# Stepwise swaps in a nanobody against MotB

The target was chemotaxis protein MotB from Methylomagnum ishizawai.

Target sequence: MRLPAVLLASLFLGACVMQQTYDREHQLNQQLESELQSEQVQIQQLKDRLRITIEDSILYPSGRADLSREGRALLDKLAPTLQQATDHRIEVEGYTDDVPVGHHLKGKYKTNWELSSARAAGVVEYLQRKGIDPSRMTAAGHGQYQPEGDNSTASGRAENRRIDIDLVPIYTQN

Starting nanobody, numbered sequentially along the chain: QVQLQESGGGLVQAGGSLRLSCAASGSLSSDYSMGWYRQAPGKQREFVAISVGRLRLYAGSVKGRFTISRDNAKNTVYLQMNSLEPEDTAVYYCNVDDDGVDYWGQGTQVTVSA

Predicted structure:
Amino acid sequence: MRLPAVLLASLFLGACVMQQTYDREHQLNQQLESELQSEQVQIQQLKDRLRITIEDSILYPSGRADLSREGRALLDKLAPTLQQATDHRIEVEGYTDDVPVGHHLKGKYKTNWELSSARAAGVVEYLQRKGIDPSRMTAAGHGQYQPEGDNSTASGRAENRRIDIDLVPIYTQN
Amino acid sequence: QVQLQESGGGLVQAGGSLRLSCAASGSLSSDYSMGWYRQAPGKQREFVAISVGRLRLYAGSVKGRFTISRDNAKNTVYLQMNSLEPEDTAVYYCNVDDDGVDYWGQGTQVTVSA
Repeated sequence: MRLPAVLLASLFLGACVMQQTYDREHQLNQQLESELQSEQVQIQQLKDRLRITIEDSILYPSGRADLSREGRALLDKLAPTLQQATDHRIEVEGYTDDVPVGHHLKGKYKTNWELSSARAAGVVEYLQRKGIDPSRMTAAGHGQYQPEGDNSTASGRAENRRIDIDLVPIYTQN
Repeated sequence: QVQLQESGGGLVQAGGSLRLSCAASGSLSSDYSMGWYRQAPGKQREFVAISVGRLRLYAGSVKGRFTISRDNAKNTVYLQMNSLEPEDTAVYYCNVDDDGVDYWGQGTQVTVSA
């Protein structure tokens, strides 16, 4: 029974930080859920981040990388919460199904690497125009190589054609 | 230039239903959003639902109970409100956003008695 007061204080401070982080993630998730409900948007609290998954069919016109009016309206609803969460990084990640880039896009994007990257970049650029600090944001394209659905079915391919917007906590001291 | 005509408000008992409608007239582009906001006494105006193209967005407090729909030929938006609760009591405002320009209706009162 000779645990030093410094060790006890360190354990207590560690528990407070973990509870405070959990409370912030939970509050942020609740705020997003209260601001936005749609069948085409999924919000998941993961172990290390909050993930907003959006189907490409909402964000982009078929076979394009420029945002649709629906996509801009959706991002407009997300933007205030993203802007407030200054203790998070924002990772925008593009994914495709395994179908090769469409004929009308081949002059612009040769592969699903380029298409997914351009789509992710377009989201980041739009969010920057909405006032989100660009130093908090990253855009990445993953091509077709991280499927979540079965590429042999239409529904699985639709599931794979997505953008993830991840809110990733910054674990630094104030 | 753009006028919004709201209708369908009124008094209803808890558990009841109402259908709001809002017709837009005037000079609108071919691609504009229509939606609903509400304001209870002593509170700020809050988002309820919006229709943009095929996108339908709802505030979390109304999802599953409220349904937004739109007739583009008539420039009219509807809000079907089911399973109404006293906390839904508010003035409901129609909103149109046309290329960044917001237009608002005068509002229609919805009152839900316990």

All structures and changes in binding were computed from predicted interfaces, and none was measured.

## Step 1: tyrosine in place of Leu55

The nanobody's Leu55, in CDR2, had no assignable contacts because the starting design could not be placed reliably on MotB. With tyrosine there, the design ranked lower. Its placement also remained uncertain, leaving no structural explanation.

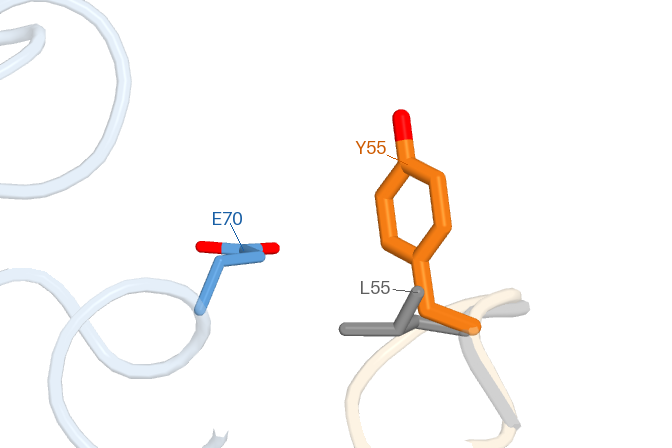
Tyrosine (orange) in place of Leu55 (gray) near target Glu70 (blue), with the old binder overlaid on the new pose. Here and below, any dashes link polar atoms that lie close in one sampled model; only those that persist from model to model count as bonds in the text.

## Step 2: tyrosine in place of Val52

This swap enlarged CDR2 residue Val52, whose partners were likewise unknown. The calculation disfavored it relative to the starting design, and no dependable binding mode emerged.

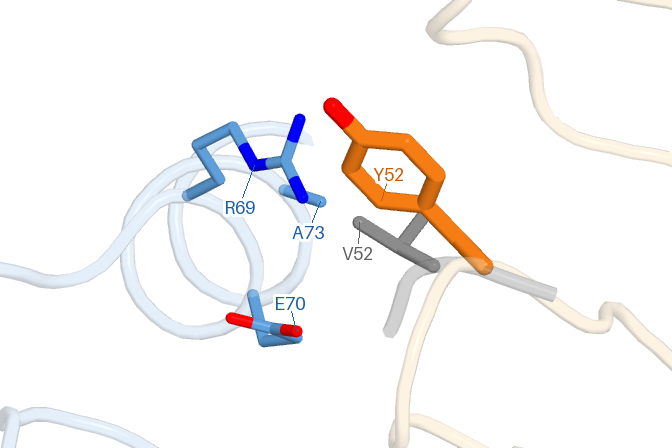
Tyrosine in place of Val52, with target Arg69, Glu70 and Ala73.

## Step 3: methionine in place of Gly53, leucine in place of Tyr58

Neither original CDR2 residue had defined contacts. Predicted binding was reduced, so the starting design was retained. The complex was again too uncertain to interpret.

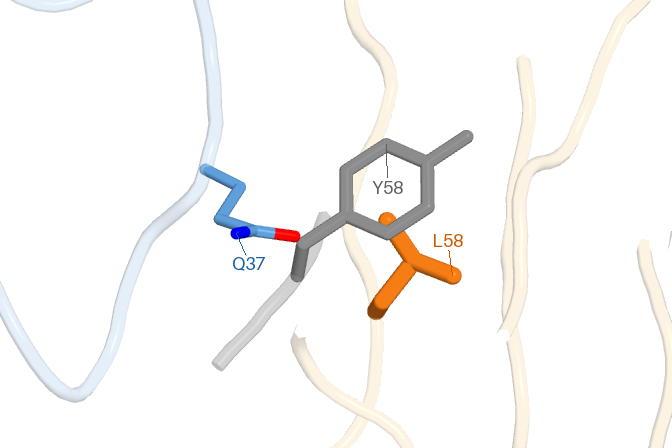
Leucine in place of Tyr58, with target Gln37.

## Step 4: aspartate in place of Gly53, isoleucine in place of Arg56

These swaps made CDR2 more negative at positions without known partners. The pair ranked below the starting design, and its docking stayed unresolved.

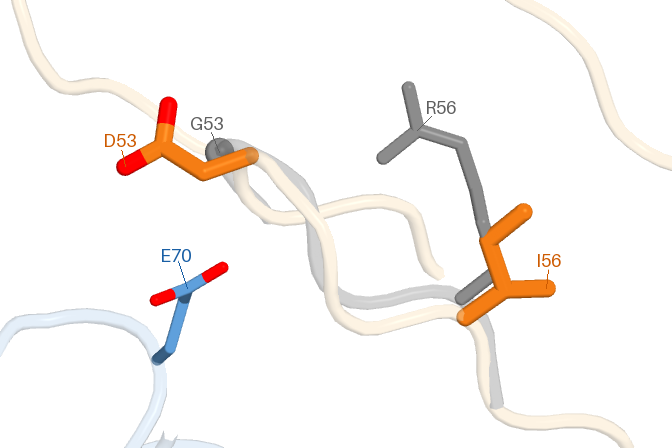
Aspartate and isoleucine in place of Gly53 and Arg56, with target Glu70.

## Step 5: isoleucine in place of Leu57

Leu57, also in CDR2 and without assigned contacts, gave way to its beta-branched isomer. Predicted binding improved, and the swap was kept. The nanobody now docked convincingly, with Ile57 against target Leu36, Leu74 and Lys77. Isoleucine may have fitted this largely nonpolar patch better or steadied an extended backbone.

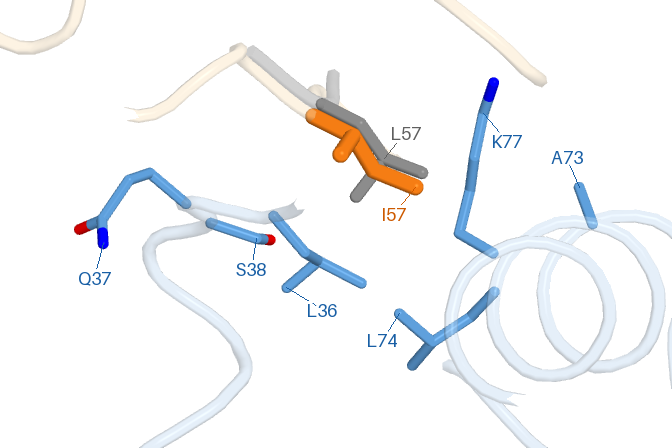
Isoleucine in place of Leu57, with target residues including Leu36, Leu74 and Lys77.

## Step 6: aspartates in place of Val52 and Tyr58

The binder's Val52 rested on target Arg69, Glu70 and Ala73, while Tyr58 shared a main-chain hydrogen bond with target Gln37. The variant ranked far below the best design so far and lost its defined placement. Added negative charge near target Glu70 may have contributed.

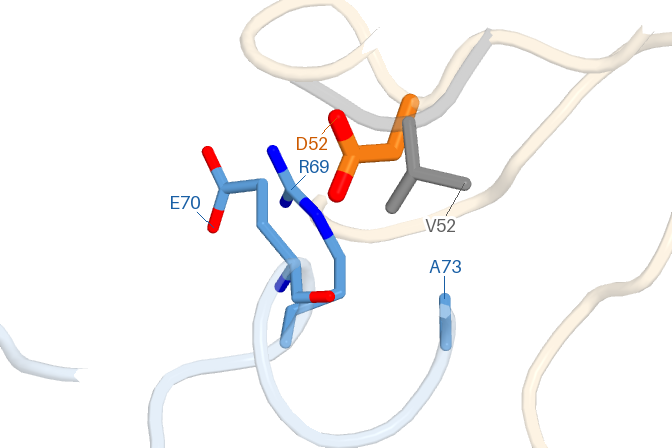
Aspartate in place of Val52, overlaid on the earlier pose, with target Arg69, Glu70 and Ala73.

## Step 7: leucine in place of Ser33, isoleucine in place of Ala59

Ser33 in CDR1 had no consistent partner, and Ala59 in CDR2 grazed target Ser34, Glu35 and Gln37. The calculation favored the pair, and both were carried forward.

Leu33 lay against target Arg69, while Ile59 only brushed target Ser34 and Glu35. The binder's Arg56 gained a backbone hydrogen bond to target Gln40, its Arg54 switched from the backbone to the side chain of target Ser57, and its Val52 left target Ala73. Nonpolar cover for the long Arg69 side chain plausibly helped, although neither swap was tested alone.

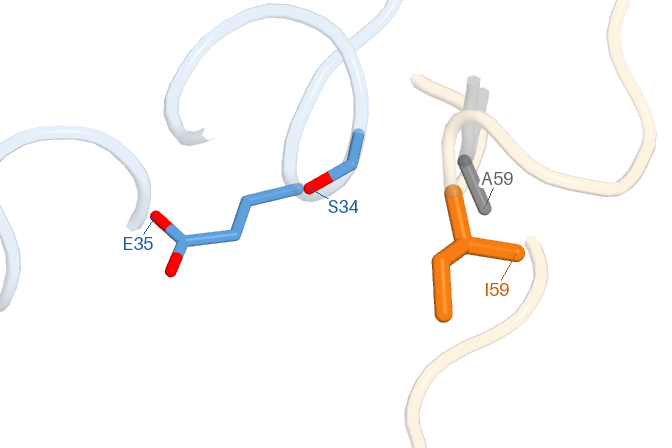
Isoleucine in place of Ala59, with target Ser34 and Glu35.

## Step 8: asparagine in place of Val52

An amide replaced the valine side chain that touched target Arg69 and Glu70. Predicted binding was sharply reduced, and the docking became uncertain. This site probably suited a compact nonpolar group, which costs less to shield from water.

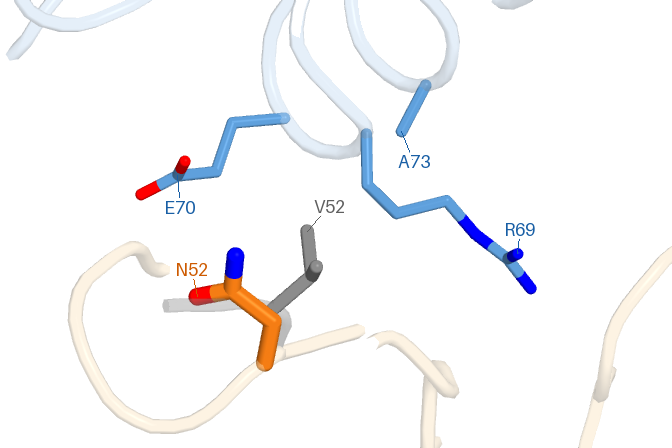
Asparagine in place of Val52, overlaid on the earlier pose, with target Arg69, Glu70 and Ala73.

## Step 9: isoleucine in place of Gly53, leucine in place of Asp99

Gly53 lightly touched target Glu70, and Asp99 in CDR3 skimmed target Arg69. The pair was strongly disfavored.

Ile53 pressed on target Glu70, which gained a backbone hydrogen bond from binder Leu55, while Leu99 found no lasting partner. The binder's Val52 lost target Arg69, and its Arg54 returned to the backbone of target Ser57. Added bulk may have displaced CDR2, or losing a negative charge near Arg69 may have mattered.

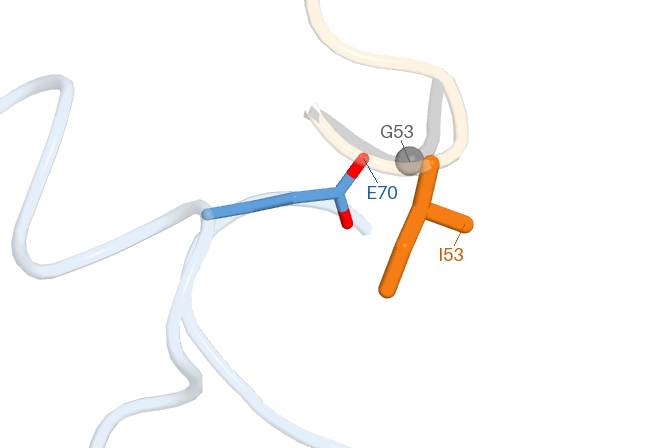
Isoleucine in place of Gly53, with target Glu70.

## Step 10: serine in place of Arg54, threonine in place of Tyr58

Arg54 in CDR2 hydrogen-bonded to target Ser57 and leaned on target Ile58, while Tyr58 paired with the backbone of target Gln37. The variant ranked lower. Thr58 preserved that pairing, and Ser54 formed backbone hydrogen bonds to target Gln40 and Glu70. These perhaps could not compensate for removing the larger side chains.

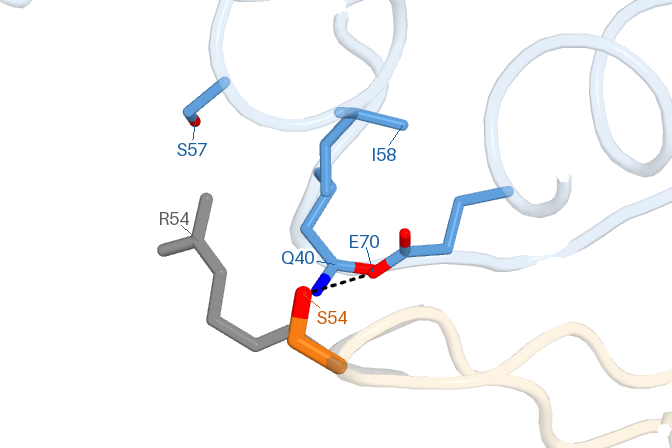
Serine in place of Arg54, with target Gln40, Ser57, Ile58 and Glu70.

## Step 11: arginine in place of Val52, glutamine in place of Asp97

Val52 contacted target Arg69 and Glu70, and Asp97 in CDR3 held that arginine through a salt bridge and a backbone hydrogen bond. Predicted binding was greatly reduced, and no reliable complex remained. Adding a positive charge beside Arg69 while removing its counter-charge was a likely cause.

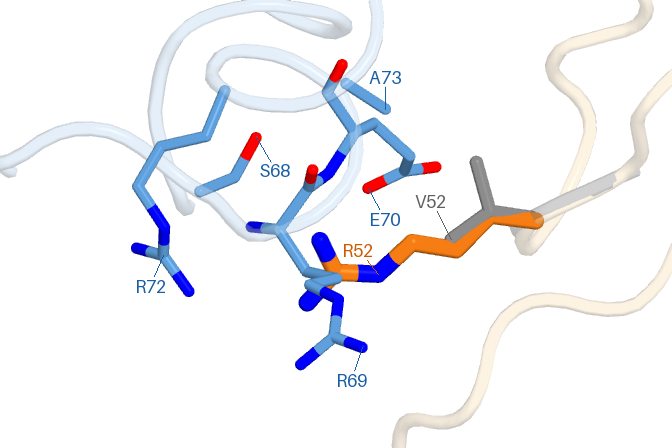
Arginine in place of Val52, overlaid on the earlier pose, with target residues including Arg69, Glu70 and Arg72.

## Step 12: phenylalanine in place of Tyr32, proline in place of Asp97

Tyr32 in CDR1 had no regular contact, whereas Asp97 bonded to target Arg69. The calculation disfavored the combination. Both new residues merely grazed Arg69, and the binder's Asp31 and Leu33 no longer rested on it. Proline lacks both a charge and a backbone NH, which probably loosened this cluster.

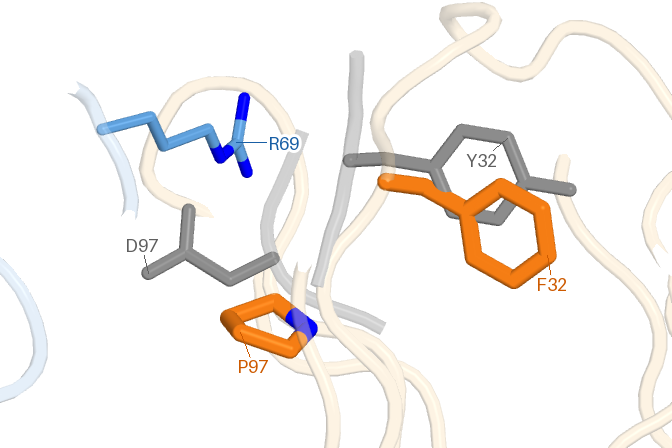
Phenylalanine and proline in place of Tyr32 and Asp97, with target Arg69.

## Step 13: isoleucine in place of Leu55, histidine in place of Arg56

Leu55 sat among target Gln40, Glu70 and Leu74, and Arg56 made backbone hydrogen bonds to target Ser38 and Gln40. This design ranked far lower and could not be positioned with confidence. Branching closer to the backbone may have spoiled the fit at position 55, though histidine could also have been responsible.

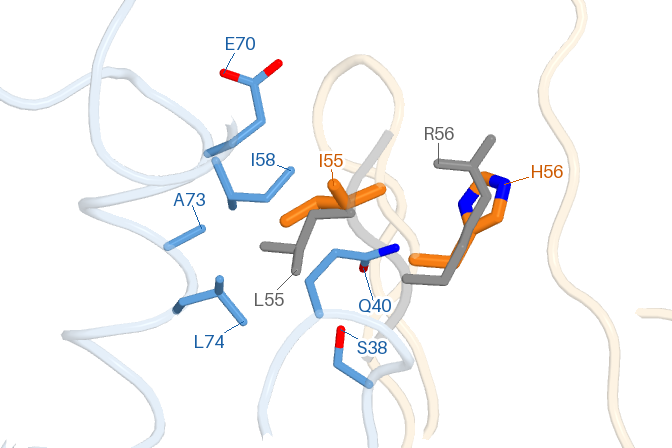
Isoleucine and histidine in place of Leu55 and Arg56, with target residues including Ser38, Gln40 and Leu74.

## Step 14: arginine in place of Gly53, leucine in place of Tyr58

Gly53 just reached target Glu70, and Tyr58 bonded to the main chain of target Gln37. The swaps were heavily disfavored. Despite a possible charge pair with Glu70, no credible docking survived, so contacts could not explain the loss.

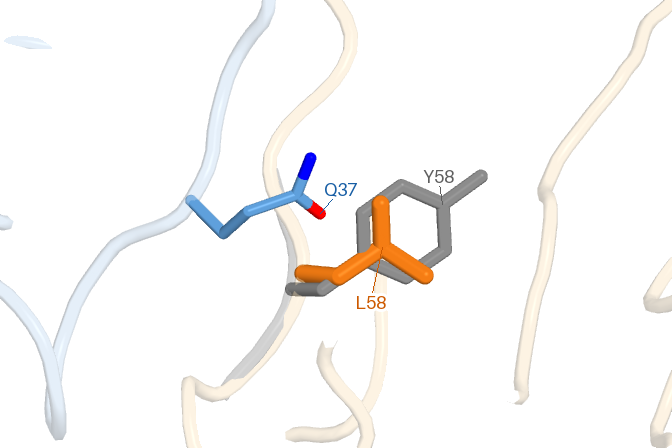
Leucine in place of Tyr58, with target Gln37.

## Step 15: isoleucine in place of Arg56, asparagine in place of Asp98

Arg56 engaged target Ser38 and Gln40 through its backbone, while Asp98 in CDR3 brushed target Arg69. The variant ranked higher and became the best design so far.

Ile56 retained the hydrogen bonds, Asn98 had no persistent contact, and the binder's Leu55 gained contact with target Ala73. Isoleucine may have supported an extended backbone, but its contribution was not isolated, and it had belonged to a disfavored pair in step 4.

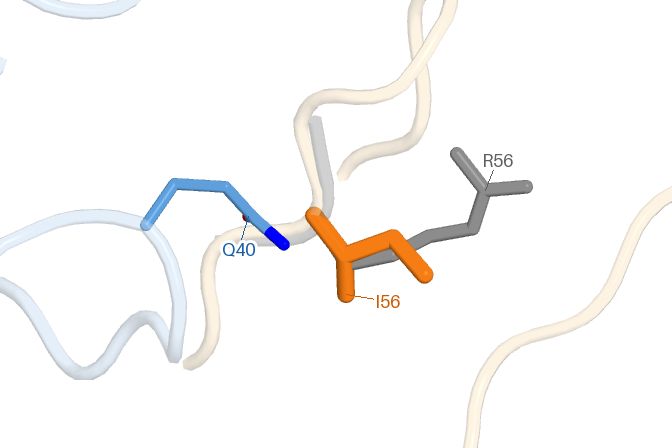
Isoleucine in place of Arg56, with target Gln40.

## Step 16: phenylalanine in place of Leu55, histidine in place of Tyr58

Leu55 nestled against target Glu70, Ala73 and Leu74, and Tyr58 still paired with target Gln37. Predicted binding was much reduced, and the binding mode became unclear. Together with steps 1 and 13, this suggested a preference for leucine's shape, although the effect of His58 could not be separated.

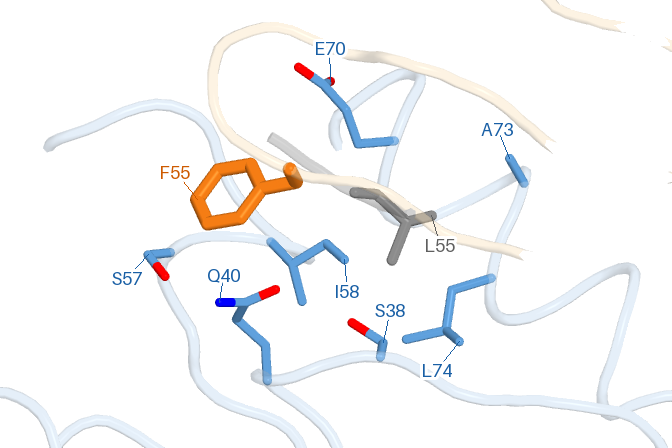
Phenylalanine in place of Leu55, with target residues including Glu70, Ala73 and Leu74.

## Step 17: valine in place of Asp31, methionine in place of Leu33

Both original CDR1 residues lay against target Arg69. The calculation strongly disfavored their replacement. Neither new residue held a contact, and binder Tyr32 met Arg69 instead. The binder's Leu55 and Ile57 lost target Ala73 and Lys77, respectively, suggesting that the disturbance spread to CDR2.

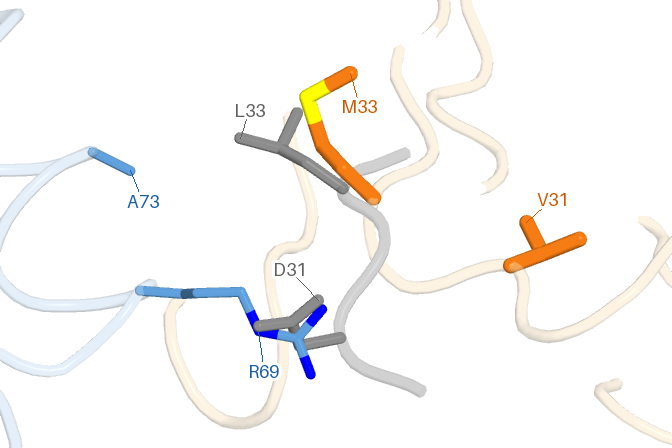
Valine and methionine in place of Asp31 and Leu33, with target Arg69 and Ala73.

## Step 18: leucine in place of Ile50, lysine in place of Arg54

In CDR2, Ile50 made glancing contact with target Ala73 and Lys77, and Arg54 now only leaned on target Ile58. Predicted binding improved, and both swaps were kept. Leu50 settled against target Lys77, and Lys54 made a backbone hydrogen bond to target Glu70. Either could have tightened the hold on that helix.

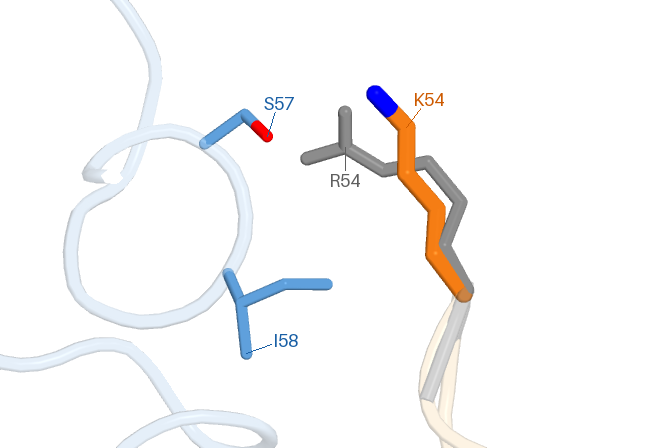
Lysine in place of Arg54, with target Ser57 and Ile58.

## The final design and what the predictions favored

The design from step 18 was the best overall, ranking far above the start with a confidently predicted interface. Its new residues were Leu33, Leu50, Lys54, Ile56, Ile57, Ile59 and Asn98.

Final sequence: QVQLQESGGGLVQAGGSLRLSCAASGSLSSDYLMGWYRQAPGKQREFVALSVGKLIIYIGSVKGRFTISRDNAKNTVYLQMNSLEPEDTAVYYCNVDNDGVDYWGQGTQVTVSA

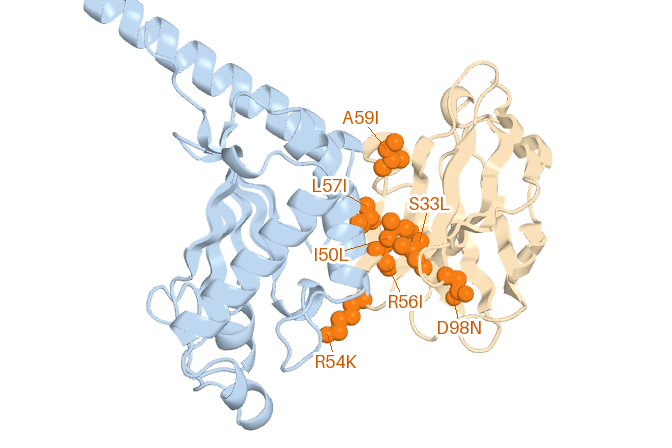
The final complex, with MotB pale blue, the nanobody pale orange and side chains differing from the start as orange spheres.

The predictions favored aliphatic CDR2 side chains along the target helix from Arg69 to Lys77: Leu50, Val52, Leu55 and Ile57, joined by framework Phe47. Single swaps supported Val52 and Ile57 most directly. Target Arg69 was best accommodated by binder Asp31 and Leu33, with Asp97 supplying a salt bridge.

Target residues from Ser34 to Gln40 were held largely by backbone hydrogen bonds from binder Ile56, Tyr58 and Gly60, with framework Lys63 also bonding to target Gln37.

The calculation disfavored polar or bulky replacements for Val52 and every tested alternative to Leu55. Designs that replaced Gly53, Tyr58 or Asp97, or Asp31 and Leu33 together, also ranked lower, so these residues appeared worth preserving, although that evidence came only from paired swaps.